# Side-chain substitutions in a minibinder designed against Drosophila aralkylamine N-acetyltransferase

The starting design was a 63-residue minibinder with three helices, modelled against aralkylamine N-acetyltransferase from Drosophila.

Target sequence: MSSESGETDGIVIRVMNVSDFQDAKKAMGGNVNNDEPLDTACGRYVRKGSEQEDDEYHISMVEQGTSLVAIDEKNGGRIVGIVLAAAHTPSDLNRYSKGVKALTDFERIDIFIAKVENEANLYQRYGVSKLLCSHITNVDATMRGKGLGARLTVALIDVARSKGYPLLVANCTSFYSARQKQALGMECVYKIAYEDYKDENGQVVFNPPKPHTHVRVMAIKL

Starting binder sequence: MKFPMYPDDWAELMDSLNFSDEQWDALEELMDRRGTPSELTVELTPEQRAAVERLFDPRAWDQ

Binder helix 1 gathered P7, W10, A11 and M14 around target Y176. Helix 2 ran past target K210, P211 and F175, with binder M31 lodged among several side chains and binder D32 paired with target K191 and R216. From helix 3, L55 and F56 met target R179. In the binder's terminal loops, Y6 rested on target V139 and R144, and W61 on target Q180 and A183.

All structures and effects on binding were computed from structure predictions, and none was measured. Each candidate carried one binder mutation and was compared with the template, the best design up to that point.

(1) Under D32Q, the interface was predicted to become neither stronger nor weaker, and the starting design remained the template. In helix 2, the aspartate's salt bridges to target K191 and R216 gave way to a hydrogen bond from glutamine to that lysine. The pose shifted, and binder E28 left target T213 to bond with target H214 and pair with R216, which may have offset the lost charge.

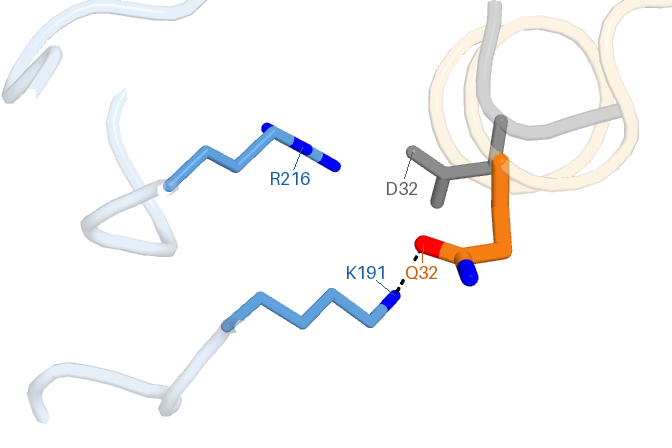
D32Q beside target K191 and R216, with the old side chain in gray, the new one in orange and target residues in blue. In every panel, a dashed line is a polar contact in that particular model; the text counts only contacts that most of the models share.

(2) All told, the F56Y candidate was expected to bind the target more weakly, and it was set aside. The phenylalanine in helix 3 had lain against target R179 and hydrogen-bonded to it through the backbone. The added hydroxyl may have been hard to accommodate, but the candidate gave no reliable pose in which to check this.

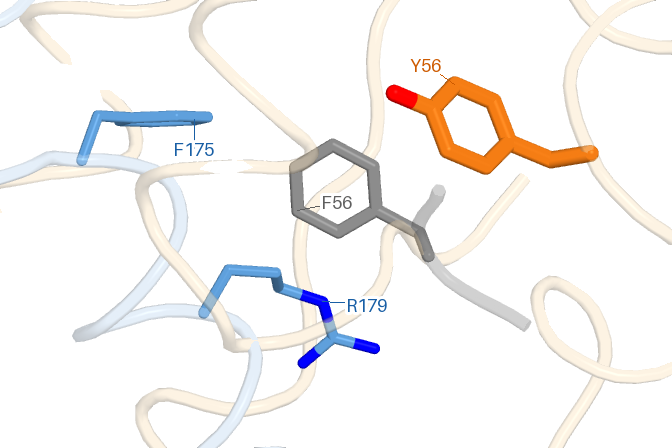
F56Y laid onto the template's pose, with target F175 and R179.

(3) Next came P4N, which tended to worsen predicted binding and was not kept. This proline in the N-terminal loop had no stable contact with the target, and the mutant could not be placed with confidence. Contacts therefore did not explain the loss, although proline's restriction of the backbone may have helped to shape the loop.

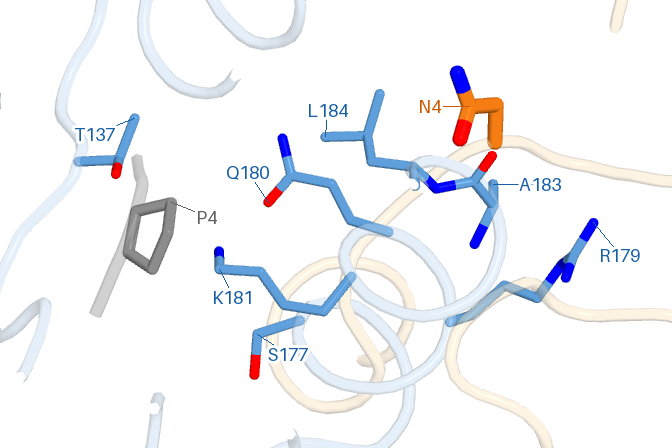
P4N superimposed on the template's pose, with target T137, S177, R179, Q180, K181, A183 and L184.

(4) When binding was computed for L55R, the result was a loss relative to the template. The leucine in helix 3 had leaned on target R179 and made a backbone hydrogen bond to it. A second arginine there could plausibly cause charge repulsion, though the candidate's placement was too uncertain to show it.

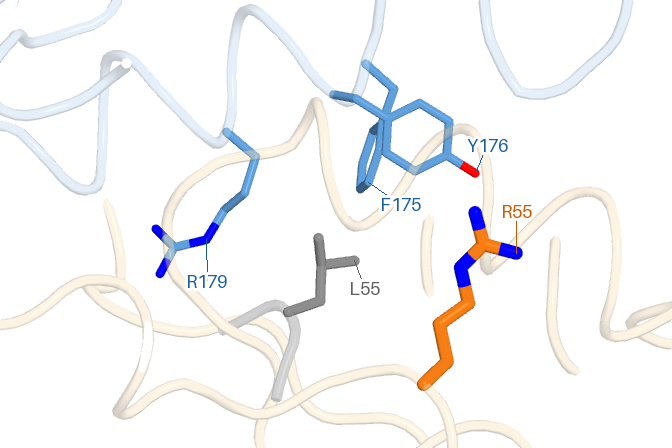
L55R laid onto the template's pose, near target F175, Y176 and R179.

(5) Under P4L, the modelled interface became far weaker. The proline had no lasting target contact to lose, and the candidate had no dependable pose. Since both a polar and a hydrophobic replacement had fared badly, the proline's effect on backbone conformation seemed a likelier cause than side-chain polarity.

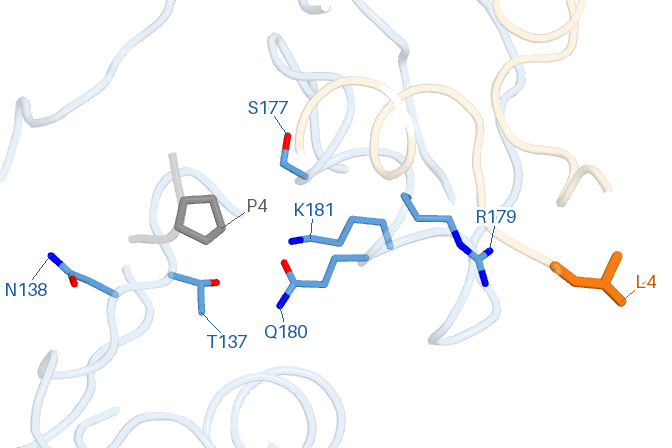
P4L overlaid on the template's pose, with target T137, N138, S177, R179, Q180 and K181.

(6) Overall, the M5L candidate was predicted to bind much more weakly, and the template was again unchanged. The methionine, in the same loop, had not engaged the target consistently, and the leucine variant could not be positioned reliably. The contacts offered no explanation for so large an effect from a conservative exchange.

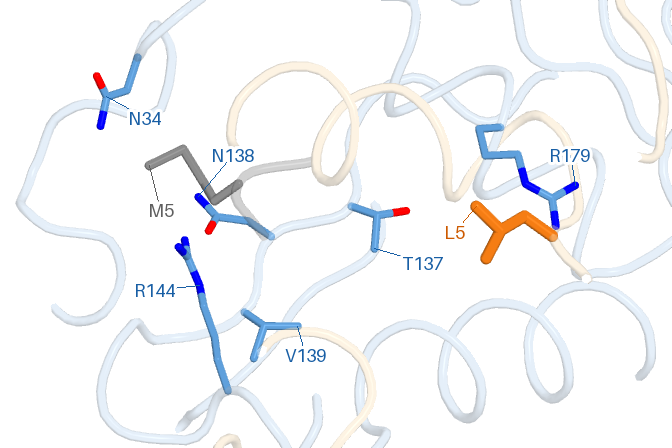
M5L laid onto the template's pose, with target N34, T137, N138, V139, R144 and R179.

(7) Next came D62L, which greatly improved predicted binding and was carried forward in the template. The aspartate in the C-terminal loop had lacked a regular partner, and the leucine only grazed target L184. The pose shifted, however, and binder Y6 gained a hydrogen bond to the backbone of target T137. So light a touch hardly accounted for the size of the gain; removing a charge beside a hydrophobic patch may have let the whole binder settle more favorably.

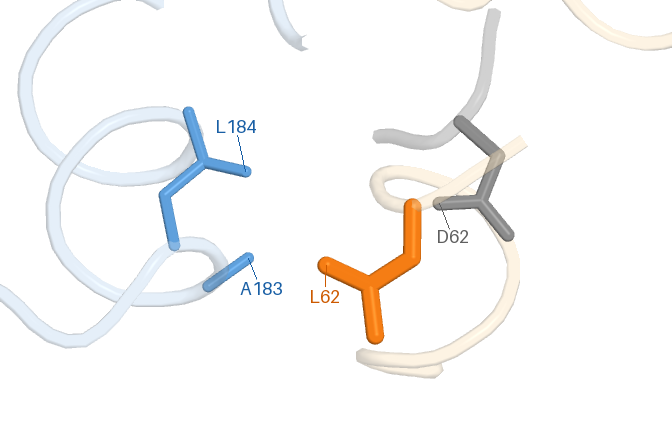
D62L near target A183 and L184, with the earlier binder laid onto the new pose.

(8) Binding was examined for M31L, and the prediction was a loss against the new template. The methionine in helix 2 had fitted among target F175, A178, R179 and R216. Leucine kept the backbone hydrogen bond to target Q182 and most of the packing, but no longer reached target A178, while contacts around target K210 were rearranged. The longer, unbranched methionine probably suited this recess better.

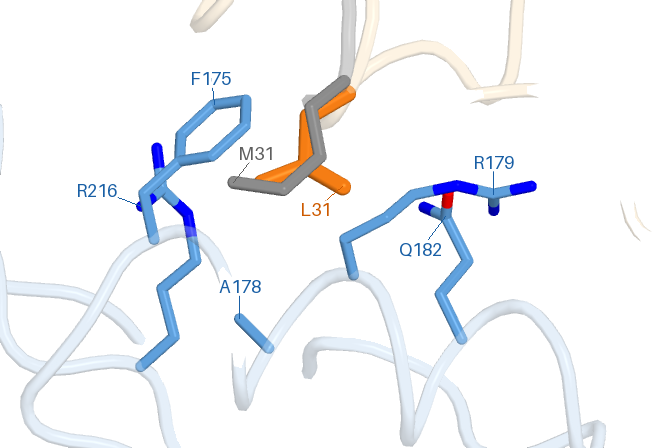
M31L among target F175, A178, R179, Q182 and R216.

(9) Under Y6D, the interface was predicted to become stronger, and this candidate became the template. The loop tyrosine had lain on target V139 and R144 and bonded to the backbone of target T137. Aspartate instead sat against target G147 and G149, hydrogen-bonding to the backbone of target L148, G149 and A150, and also to Q180. Backbone amides exposed at the start of a helix are well suited to a carboxylate, which probably underlay the gain. Nearby, binder P4, D8 and D9 formed new hydrogen bonds with target G147, R144 and G145, respectively.

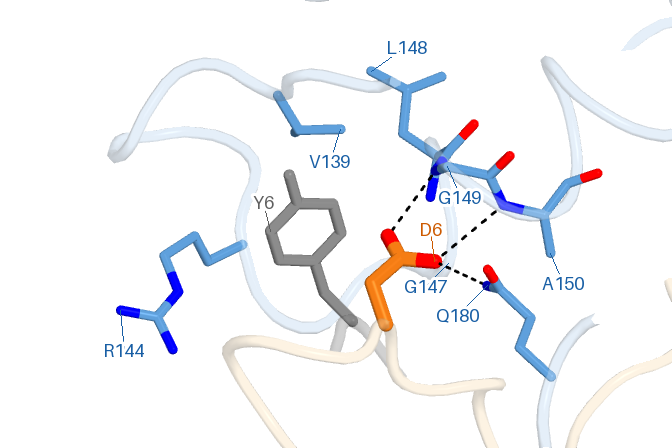
Y6D with target V139, R144, G147, L148, G149, A150 and Q180.

(10) All told, the D9H candidate was computed to bind far more weakly. In helix 1, the aspartate had formed a salt bridge with target R144 and a hydrogen bond to the backbone of target G145. Histidine merely rested against the arginine. Binder D6 also lost part of its hold on target G147 to G149, suggesting that the two aspartates anchored this region together.

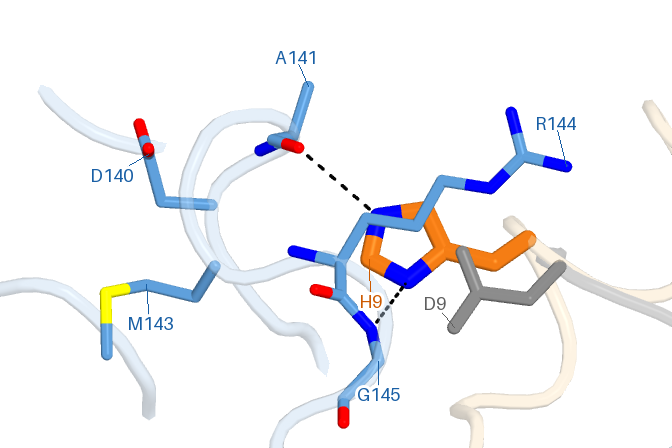
D9H with target D140, A141, M143, R144 and G145.

(11) The following mutation, M31V, tended to worsen modelled binding. Valine preserved contact with target F175 and R179 and the backbone bond to target Q182, but fell short of target A178 and R216. Binder F56 also lost its packing against target R179. As with leucine, a shorter, branched side chain seemed unable to fill the space that methionine had occupied.

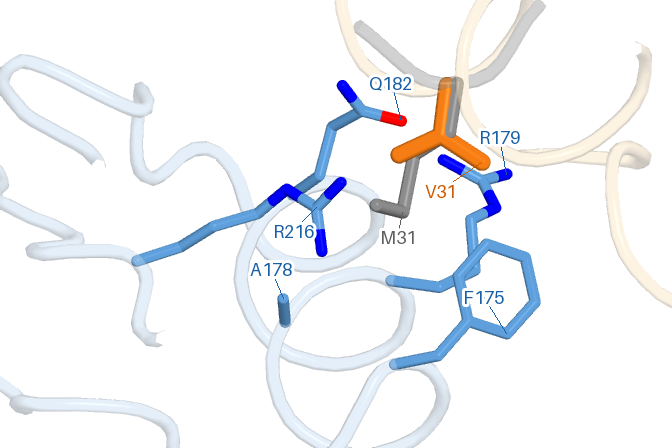
M31V among target F175, A178, R179, Q182 and R216.

(12) When binding was computed for D9W, the result was a large loss relative to the template. Tryptophan lay against target G145 without the aspartate's hydrogen bond or its salt bridge to target R144, and binder D6 lost its bonds to the backbone of target L148 and G149. Binder D8 picked up the arginine but also approached the like charge of target D35. Both replacements at position 9 thus pointed to a need for a small acidic residue.

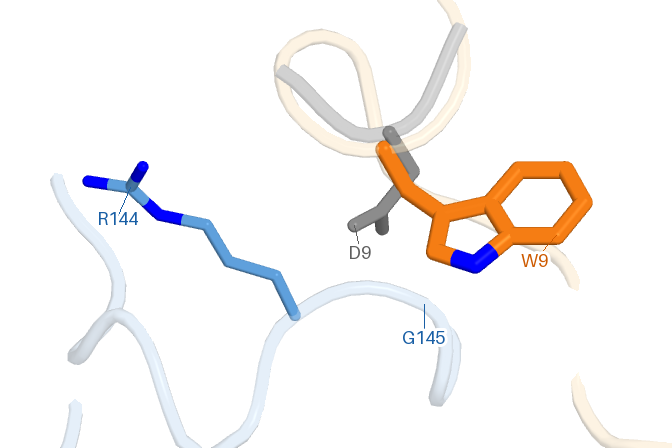
D9W beside target R144 and G145.

(13) Under F3P, the predicted interface became stronger, and the mutation joined D62L and Y6D in the template. The phenylalanine in the N-terminal loop had made no persistent contact, and proline only brushed target G145. Farther away, binder L55 gained packing against target Y176, and binder L62 against target A150 and V154. The benefit was probably indirect, perhaps from a stiffer loop that helped the binder seat itself.

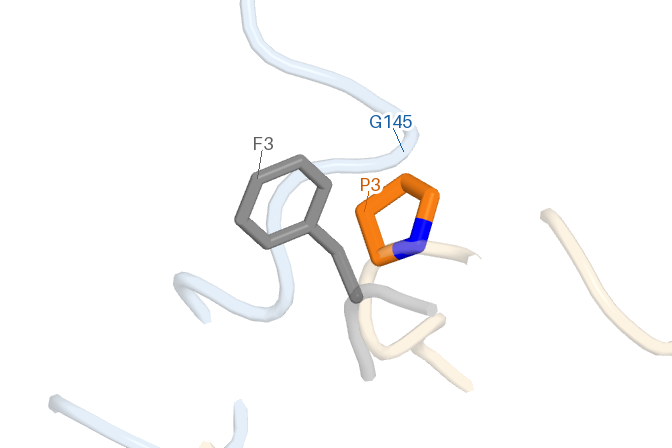
F3P beside target G145.

(14) Taken as a whole, the A11F candidate was expected to bind more weakly. Phenylalanine touched target Y176 from helix 1, as alanine had. However, binder W61 exchanged its contacts with target Y176 and R179 for one with L184, and binder P4 lost its packing on target G147. The bulky ring may have disturbed the arrangement around the target tyrosine.

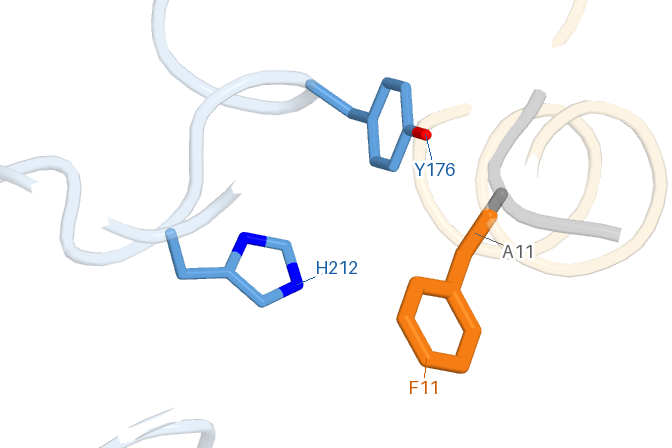
A11F with target Y176 and H212.

(15) Next came E28R, which sharply worsened predicted binding. The glutamate in helix 2 had formed a salt bridge with target R216. Arginine retained the contacts with target F175 and T213 and added a hydrogen bond to the backbone of target P211, but forfeited that bridge. Target K210 also switched its salt bridge from binder D25 to D21. A positive charge on this basic surface probably cost more than the new contacts returned.

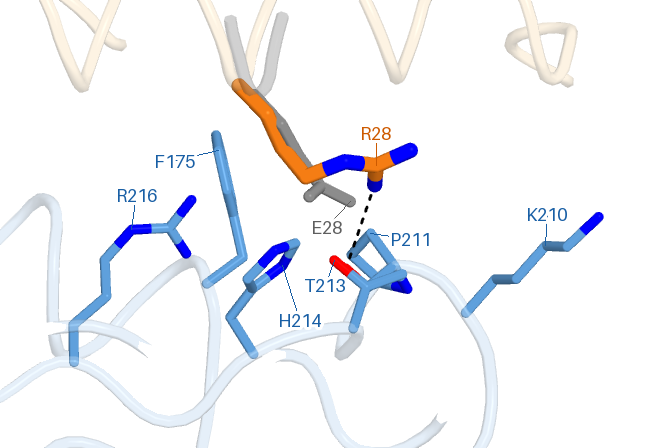
E28R with target F175, K210, P211, T213, H214 and R216.

(16) Binding was examined for A11E, and the computed result was parity with the template, so alanine stayed. Glutamate maintained the contact with target Y176 and added a hydrogen bond to target H212. Position 11 could evidently accept a longer, flexible side chain, although the cost of ordering and desolvating it may have cancelled the value of the new bond.

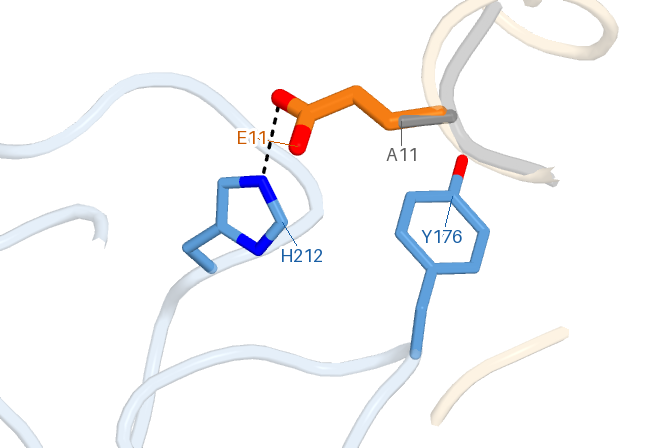
A11E with target Y176 and H212.

(17) Under D32H, the interface was predicted to become far weaker. Histidine lay against target K191 without either of the aspartate's salt bridges, and binder E28 moved from target F175 and T213 toward K191 and H214. Glutamine had been tolerated here on an earlier template, so loss of charge alone was an incomplete explanation. Unlike glutamine, histidine made no hydrogen bond to the lysine, which may have mattered.

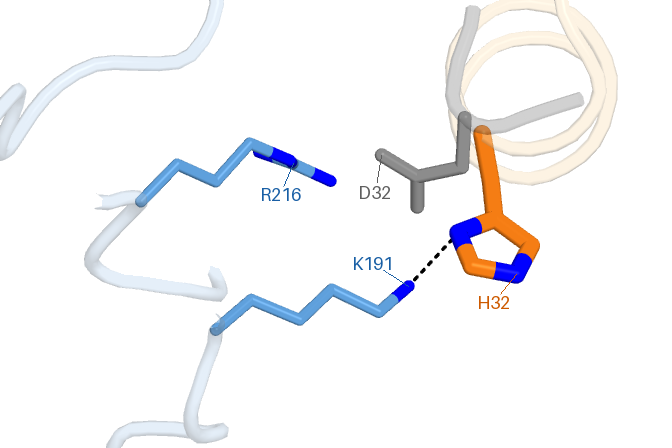
D32H beside target K191 and R216.

(18) All told, the W10F candidate was modelled as binding about as well as the template, and it was not adopted. Phenylalanine in helix 1 met target Y176 as tryptophan had, although binder D6 lost its packing on target G149 and binder W61 its contact with target Y176. The smaller aromatic ring appeared sufficient.

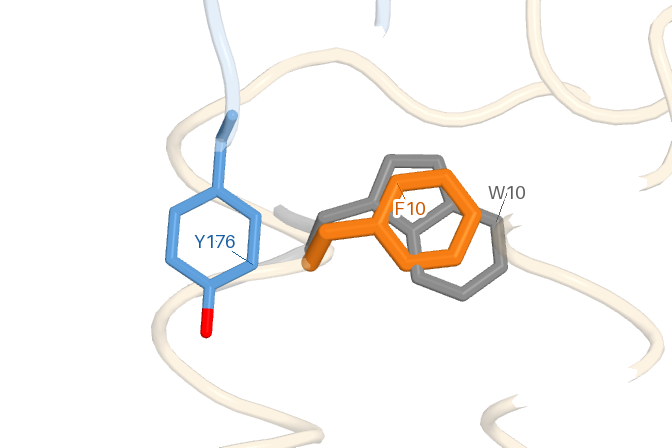
W10F beside target Y176.

The best design overall combined F3P, Y6D and D62L. It was predicted to bind far better than the starting design, and its interface was modelled with confidence.

Final binder sequence: MKPPMDPDDWAELMDSLNFSDEQWDALEELMDRRGTPSELTVELTPEQRAAVERLFDPRAWLQ

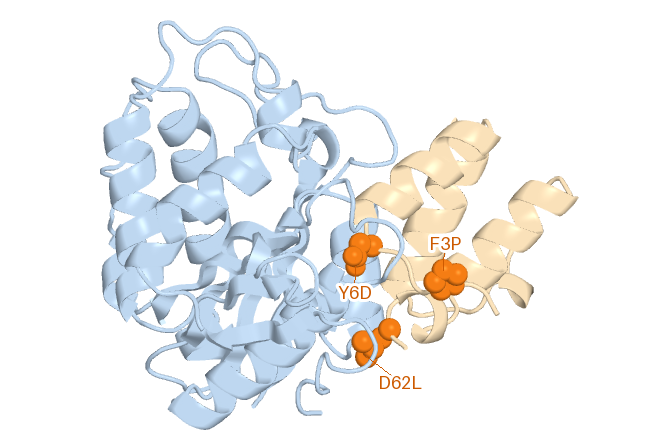
The whole final complex, with the target in pale blue, the binder in pale orange and the side chains changed by F3P, Y6D and D62L as orange spheres.

The predictions favored a binder that brought acidic side chains to two parts of this target. At the first, binder D6 met the backbone of target L148 to A150, supported by binder D9 on target R144 and G145. At the second, binder E28 and D32 faced the basic surface of target K191 and R216, with glutamine a tolerated alternative at position 32 in the starting design.

Between these sites, the preferred interface relied on hydrophobic packing: methionine at binder position 31 reaching target A178, binder L55 and F56 against target R179, and tryptophan or phenylalanine at position 10 against target Y176. Alanine and glutamate served about equally at position 11. In the binder's loops, the predictions favored leucine at position 62 near target A150, V154 and L184, prolines at positions 3 and 4, and methionine at position 5, even where direct contacts were sparse. They weighed against ring-bearing side chains at binder positions 9, 11 and 32, arginine at 28 or 55, shorter branched residues at 31 and an added hydroxyl at 56.